The target is a SIW14-like protein-tyrosine phosphatase from Penicillium.

Target sequence: MSQIERVNNFGEVVPGVYRSRSPDLYILPSNLMDVKTIIKLVDTPYYRAECEYVEANSITVYLFPIKTNKVYEADNASNKDANLVMEKLLDVKNHPILIHCNKGKHRTGCIIGCLRRLQGWDLVDIIQEYRLYAGHKARPLDEEFIKNYEPGEMKQIALDVNVAAWGR

Starting minibinder sequence: MTAREAQDAIEFVVSKLRAGDPDELDPEEAQAELERAYGEASGKLKKILEKALKLLKKAVKVDDEDDFDEVDRRFFKLYDAASQ

This is the structural model for those sequences.
């Protein structure tokens, strides 16, 4: 893994789905992903260079500012928000997708953990991946959210697109 | 110093803060760039960069992701102010 990838907390989730910290000059010019769509999990603004890059490359940005899992009892709104994001992520017409929050750890890690649940990964492996990107900042409430994720309608959508076979 | 150069200094600082955990961030590189820009600036831009230096000192102490999002927003306000 290159220094640029480590600095950006960047990873390939599956071919066509990428994760990172909030992008800037270190990520958006990269040819590693050829991004068509960005799923933005925070409402902090992009700077001029990022806005210009997005516009010049006709990148669609979906804004889904979601809450961190700091409270003891995550509400059903957090699961609903995750499914709104998941619907965009499961729509292969949006790929290649970059999904990010501020540092690519907690909110991003929760969404990717939910995707791995839909792919049928063993929970131990899901939590290990979450911790790989969150590092020593891993949060028990994020892990609890991933464990208790309820896909609802996303389960059928995931079957329809054969999400279990992504990255094989 | 130009408004663009002040904006570039602020953007560099934010990029460094996003690249690392605030608890583990070594502020030397970010502080050196802001101090260089501050020394070259005058008038409104100097005041903006002084505020950015004060904000950096707070930013390196932030260990909570929601509090860091707020720090990020405050840097953006300073960035935007430099263009006005």
């Amino acid at each position: 893994m290159s220094q640029i990838e480590r600095v950006n907390n960047f990873g390939e989730v599956v071919p066509g789905v990428y994760r990172s910290r909030s992008p800037d000059l270190y990520i958006l010019p990269s040819n590693l992903m050829d991004v068509k769509t960005i799923i933005k999990l925070v409402d902090t603004p992009y700077y001029r260079a990022e806005c210009e890059y997005v516009e010049a490359n006709s990148i669609t940005v979906y804004l889904f500012p979601i809450k961190t899992n700091k409270v003891y009892e995550a509400d059903n709104a957090s699961n609903k928000d995750a499914n709104l994001v998941m619907e965009k992520l499961l729509d292969v017409k949006n790929h290649p997708i970059l999904i990010h929050c501020n540092k690519g750890k907690h909110r991003t890690g929760c969404i990717i953990g939910c995707l791995r649940r839909l792919q049928g990964w063993d929970l131990v492996d899901i939590i290990q991946e979450y911790r790989l990107y969150a590092g020593h900042k891993a949060r028990p409430l994020d892990e609890e959210f991933i464990k208790n994720y309820e896909p609802g309608e996303m389960k059928q959508i995931a079957l329809d697109v054969n999400v279990a076979a992504w990255g094989r | 110093m130009t408004a663009r150069e002040a904006q570039d200094a602020i953007e560099f600082v934010v990029s460094k803060l996003r690249a690392g955990d605030p608890d583990e961030l070594d502020p030397e590189e970010a502080q050196a760039e802001l101090e260089r820009a501050y020394g070259e600036a005058s008038g409104k831009l100097k005041k903006i960069l002084e505020k950015a230096l004060k904000l950096l000192k707070k930013a390196v102490k932030v260990d909570d992701e929601d509090d860091f999002d707020e720090v990020d927003r405050r840097f953006f306000k300073l960035y935007d102010a430099a263009s006005q």

Every structure and every change in binding described here is computed rather than measured.

## Step 1: G20D + D63W

With G20D + D63W, the binder is predicted to hold the target much as before. Both binder positions lie in loops, where G20 only grazes target K103 and D63 only grazes target K137. The new D20 forms a salt bridge with target K105, and W63 makes a backbone hydrogen bond to target K103. These additions bring no evident benefit, so the starting design remains the parent.

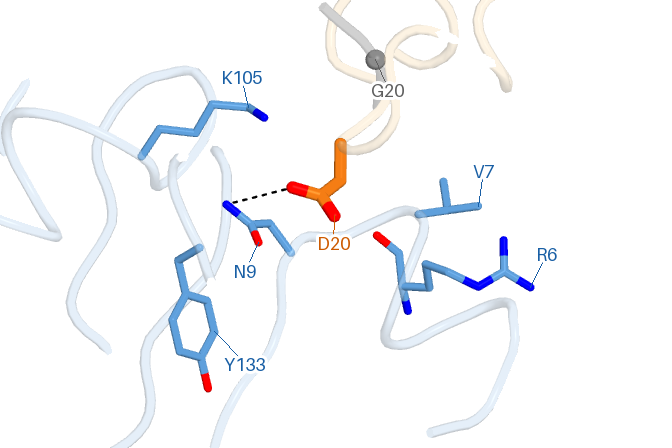
G20D near target R6, V7 and K105, with the old binder laid onto the new pose, the old side chain gray, the new one orange and target residues blue. Throughout, dashed lines are the polar contacts of just the one model drawn; the description keeps to bonds found in a majority of the models.

## Step 2: D66P + F76N

The prediction is that D66P + F76N weakens binding. In binder helix 4, P66 still rests against target T68 but loses the aspartate's hydrogen bond to it and the salt bridge with target K70. N76 meets target P45 and Y47, as the phenylalanine does, but with a smaller, polar surface. Proline may disturb the helix, or asparagine may suit these rings poorly; the pair does not separate the two explanations.

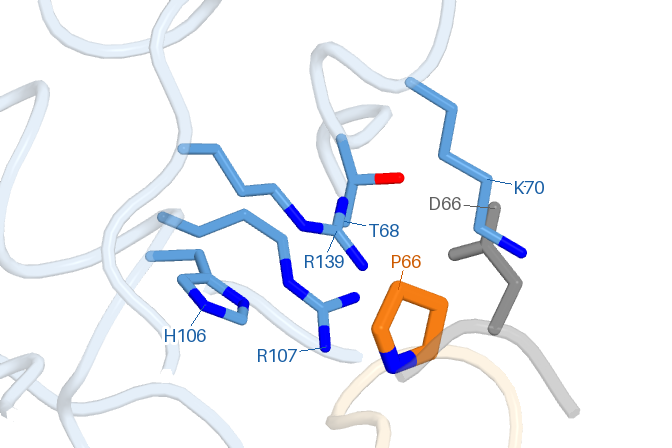
D66P beside target T68, K70 and H106.

## Step 3: R4E + D23N

For the R4E + D23N variant, modelled binding stays about the same. R4, in binder helix 1, lies against target R48, bringing like charges together. Glutamate removes that repulsion but also most of the contact, and the effects may cancel. Binder position 23 has no steady partner on the target before or after the replacement.

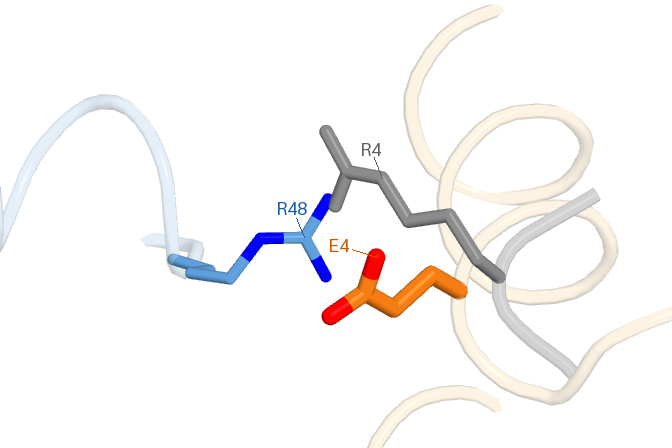
R4E beside target R48.

## Step 4: F68Y + F76L

The computed affinity of the F68Y + F76L variant comes out behind the parent's. In binder helix 4, F68 lies across target N102 and K103, whereas tyrosine keeps only K103. L76 stays on target P45 and Y47 and adds a backbone hydrogen bond to the latter, but binder D72 loses its packing against target T44. Either the added hydroxyl or the missing ring could alter how the helix sits.

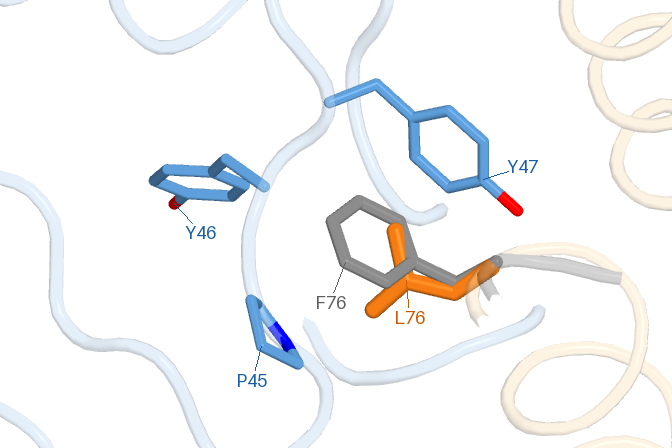
F76L beside target P45, Y46 and Y47.

## Step 5: D66K + Y79R

With D66K + Y79R, the binder is expected to bind far less avidly. In the parent's helix 4, D66 pairs with target K70, while Y79 leans on target Y47 and hydrogen-bonds to the backbone of target R48. The variant cannot be placed reliably, so its contacts are unknown. Repulsion is a plausible cause, since each replacement puts a positive charge where the target already has one nearby.

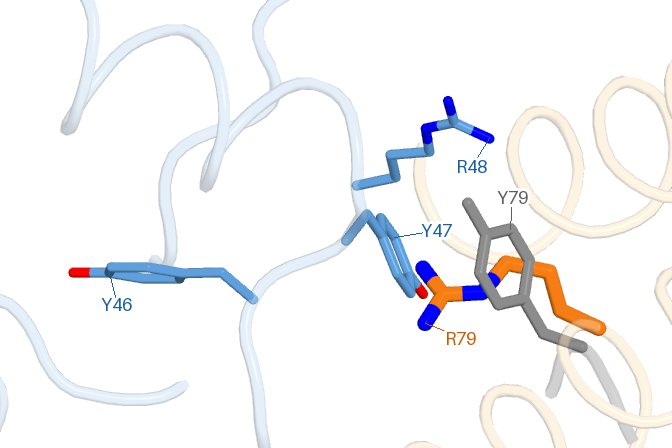
Y79R with target Y46, Y47 and R48.

## Step 6: D72L + F76K

The expectation is that D72L + F76K leaves binding essentially unchanged. In binder helix 4, L72 gives up a hydrogen bond to target N102 but packs against both that residue and target T44. K76 keeps contact with target P45 and Y47, presumably through its methylene chain. New salt bridges, from binder D21 to target K103 and binder E65 to target R139, may offset losses such as the hydrogen bond from binder Y79 to target R48. The parent is retained.

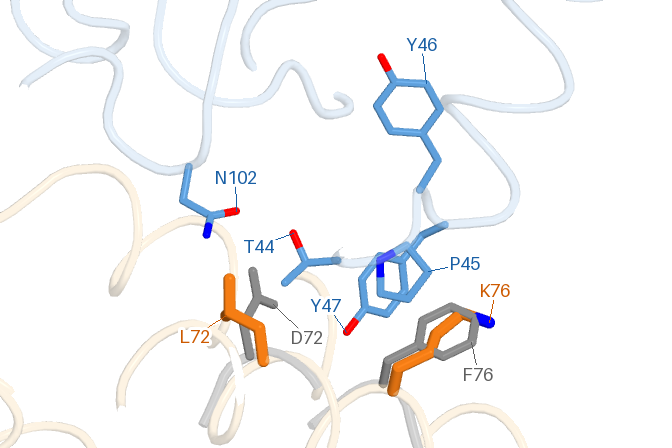
F76K and D72L among target T44, P45, Y47 and N102.

## Step 7: L17Q + F76N

For the L17Q + F76N variant, predicted binding deteriorates sharply. L17, in binder helix 1, scarcely reaches target K103; Q17 and nearby binder A19 both gain backbone hydrogen bonds to it. N76 again lies on target P45 and Y47. The contacts do not explain so large a loss. F76N is shared with step 2, which casts suspicion on it, though a polar residue at 17 might also unsettle the binder's own packing.

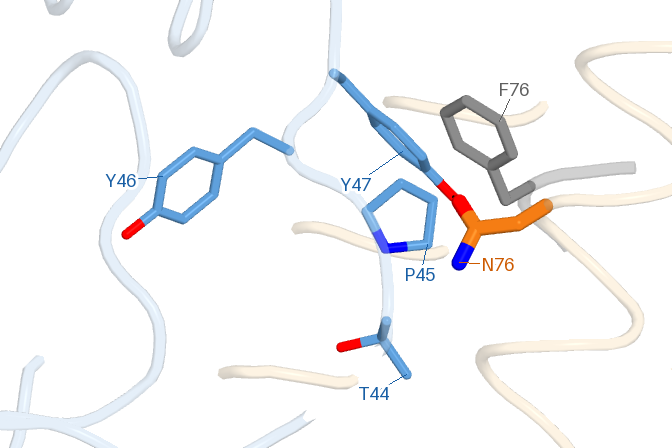
F76N beside target T44, P45 and Y47.

## Step 8: E11H + D67E

The predicted affinity of the E11H + D67E variant comes out ahead of the parent's. In binder helix 1, E11 touches target Y47 but sits close to the like charge of target E50. Histidine keeps that ring contact, adds another with target Y26 and hydrogen-bonds to E50. Position 67, in binder helix 4, makes no steady target contact in either form. H11 is thus the likelier contributor, although it is not tested alone. Both replacements pass into the new parent.

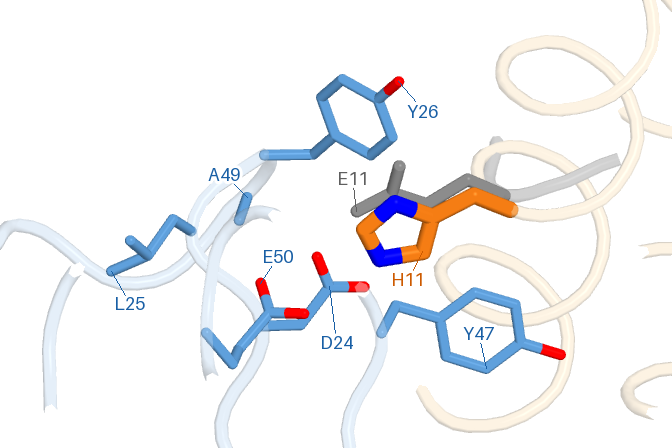
E11H among target Y26, Y47 and E50.

## Step 9: R18K + G20Y

With R18K + G20Y, the binder is modelled to bind about as well as its parent. In that parent, R18 of helix 1 lies along target R21 and S22, with hydrogen bonds to target R21 and N102; lysine retains only the packing on R21. In the adjoining binder loop, Y20 exchanges glycine's backbone hydrogen bond with target V7 for packing against it. The added nonpolar contact may balance the lost bonds. Neither replacement is kept from this step.

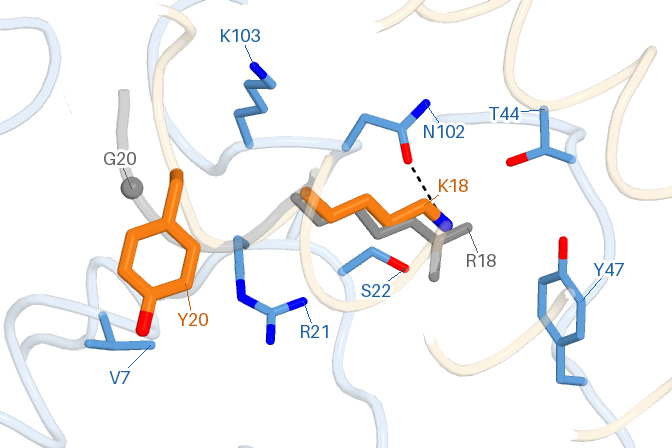
R18K and G20Y near target V7, R21, S22 and N102.

## Step 10: R4D + E65Y

The calculation suggests that R4D + E65Y weakens binding. E65, in binder helix 4, fits against target T68, H106 and R107, hydrogen-bonding to the histidine and pairing with the arginine. Tyrosine lies instead against target K103, K105, H106 and K137, without those polar bonds, and binder F68 loses target N102. Binder D4 hardly reaches target R48, like E4 in the neutral step 3, so the missing carboxylate at 65 is the more probable cause.

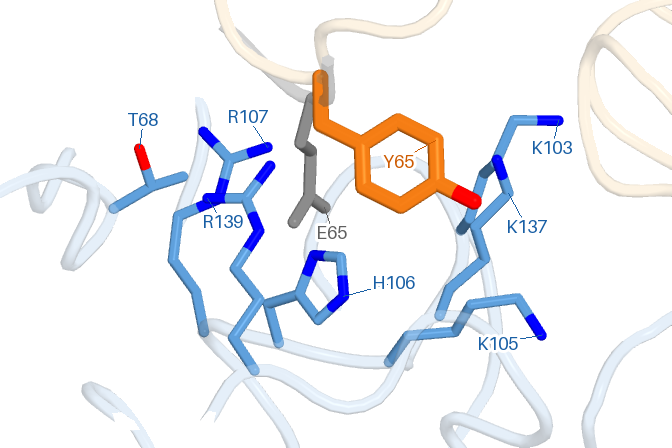
E65Y among target K103, K105, H106, R107 and K137.

## Step 11: G20S + D72E

For the G20S + D72E variant, computed binding deteriorates. In the binder loop, S20 makes a backbone hydrogen bond to target K103 in place of glycine's to target V7. Binder D72 hydrogen-bonds to both target T44 and N102, but E72 holds only N102, suggesting that the longer side chain fits this space poorly. Binder R18 also stops packing against target R21, so the cost may be shared.

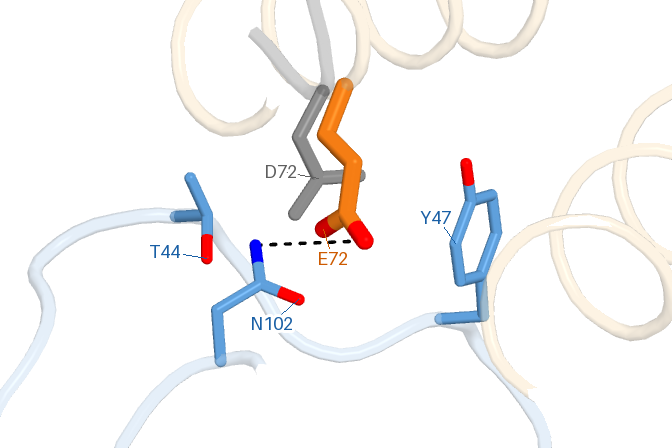
D72E beside target T44, Y47 and N102.

## Step 12: L17V + F76L

The modelled affinity of the L17V + F76L variant falls behind the parent's. Binder V17, like leucine, merely brushes target K103, and L76 remains on target P45 and Y47. The losses appear nearby: binder D72 no longer packs against target T44, and binder Y79 loses its hydrogen bond to target R48. The T44 loss also accompanies F76L in step 4, hinting that leucine changes the seating of its neighbours.

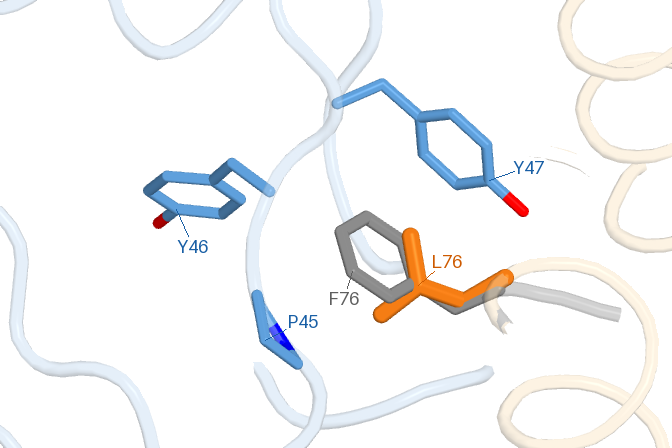
F76L with target P45, Y46 and Y47.

## Step 13: S15T + F76W

With S15T + F76W, the binder is expected to bind much as before. In binder helix 1, T15 preserves serine's hydrogen bond to target D24 and contact with target Y26, and adds packing against D24. Binder W76 covers target P45 and Y47 and extends to T44. Keeping a hydroxyl and an aromatic ring seems to preserve the fit, with no evident reward for extra bulk. The parent stands.

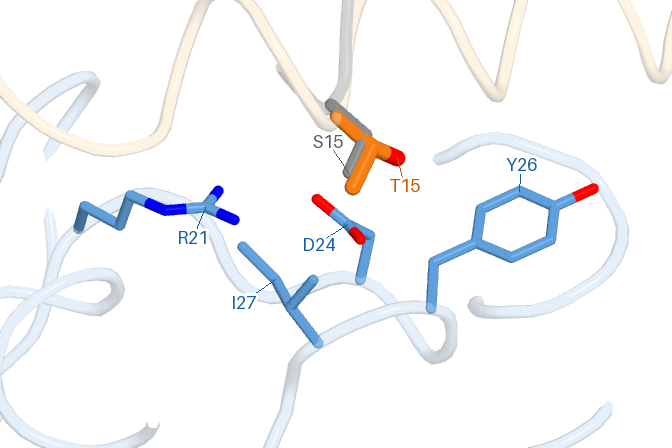
S15T beside target R21, D24 and Y26.

## Step 14: G20Y + D66A

The prediction is that G20Y + D66A strengthens binding. Binder Y20 packs against target V7 and makes a backbone hydrogen bond to target K103. A66 gives up the aspartate's contacts with target T68 and K70, while salt bridges appear from binder D21 to target K103 and binder E65 to target R139. G20Y brings no net gain alongside R18K in step 9, so the benefit may depend on alanine, which favors helices, or on retaining binder R18. Both replacements enter the new parent.

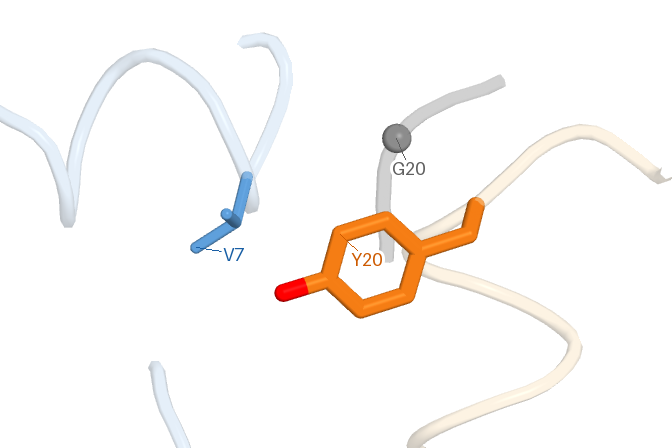
G20Y beside target V7.

## Step 15: R18K + E33K

For the R18K + E33K variant, predicted binding holds roughly steady. Binder K18 keeps contact with target S22, loses target R21 and hydrogen-bonds to target N102. Binder A19 takes up packing against R21, which may compensate. Position 33, in binder helix 2, has no steady target contact with either charge. The parent is unchanged.

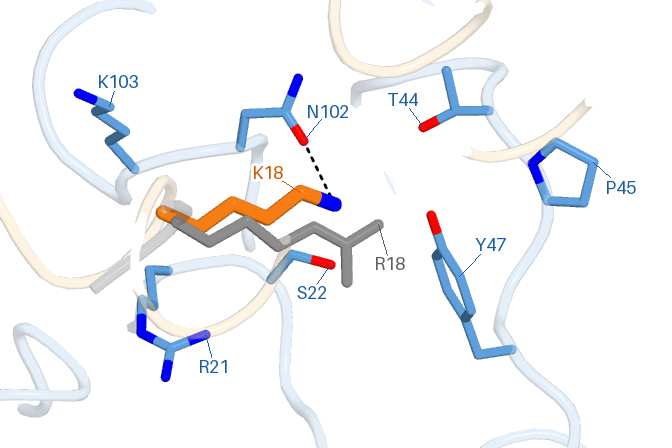
R18K among target R21, S22 and N102.

## Step 16: S15Y + F68E

The computed affinity of the S15Y + F68E variant comes out below the parent's. Binder Y15 lies against target D24 and Y26 but lacks serine's hydrogen bond to D24. E68 gains a salt bridge with target K103 while losing target N102, and binder Y20 comes off target V7. The new charge pair apparently cannot repay these losses, though neither replacement can be singled out.

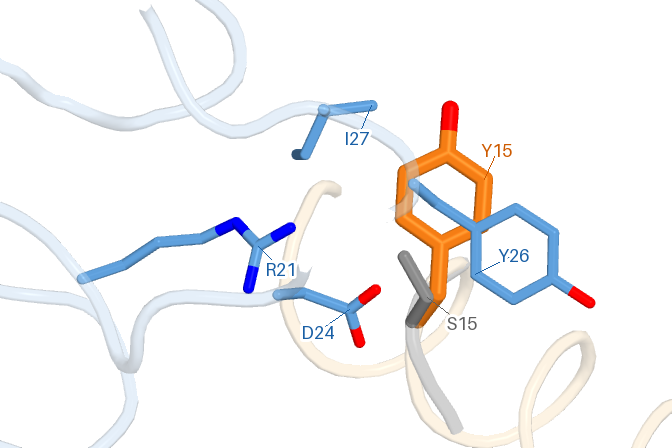
S15Y beside target D24, Y26 and I27.

## Step 17: F12Y + F68L

With F12Y + F68L, the binder is predicted to bind less avidly. Position 12, in binder helix 1, rests on target Y26 with either ring. L68 touches target K103 but not N102, and binder D21 loses its salt bridge to K103, although binder L17 and R18 gain backbone hydrogen bonds to the target. Tyrosine, glutamate and leucine at 68 all lose N102, which suggests that phenylalanine's shape matters here. Neither replacement is kept.

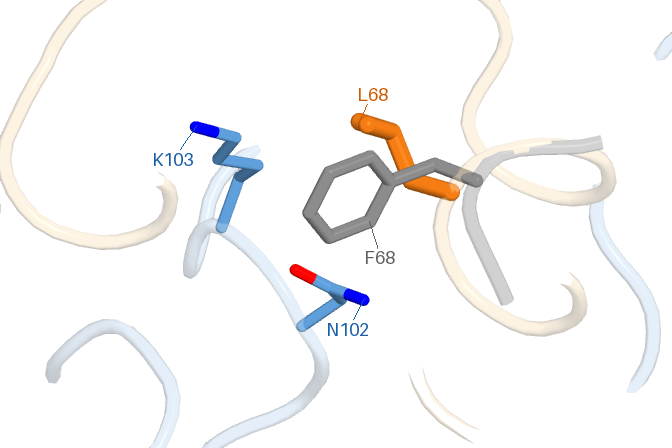
F68L beside target N102 and K103.

## The resulting design

The best design overall comes from step 14 and carries E11H + G20Y + D66A + D67E. It is predicted to bind better than the starting design, and its interface is modelled with confidence.

Final sequence: MTAREAQDAIHFVVSKLRAYDPDELDPEEAQAELERAYGEASGKLKKILEKALKLLKKAVKVDDEAEFDEVDRRFFKLYDAASQ

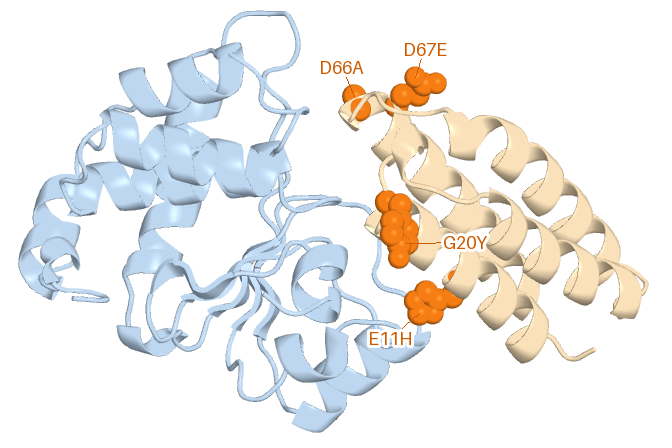
The whole final complex, with the target pale blue, the binder pale orange and side chains that differ from the start as orange spheres.

## What the target wants

The predictions favor an interface carried by binder helices 1 and 4 and their adjoining loops. Because every replacement is tested in a pair, preferences at single positions remain inferences.

Against the target's basic patch, they favor well-placed carboxylates: binder E65 and D69 at target R107, binder D21 at target K103 and K105, and binder D64 at target K70. Not every salt bridge is needed, since alanine serves at binder 66 when paired with a tyrosine at 20 that covers target V7. Near target E50, Y26 and Y47, binder 11 appears to suit a hydrogen-bonding ring better than an acid. Binder 15 suits a small hydroxyl directed at target D24.

Along binder helix 4, the predictions favor phenylalanine at 68, spanning target N102 and K103; aspartate or leucine at 72, reaching target T44 and N102; and the original tyrosine at 79. Binder 76, over target P45 and Y47, accepts phenylalanine, tryptophan or, alongside L72, lysine.

They argue against asparagine or leucine at binder 76, glutamate at 72, tyrosine at 15 or 65, and proline at 66. The largest predicted losses come with L17Q + F76N and with positive charges placed opposite target K70 and R48.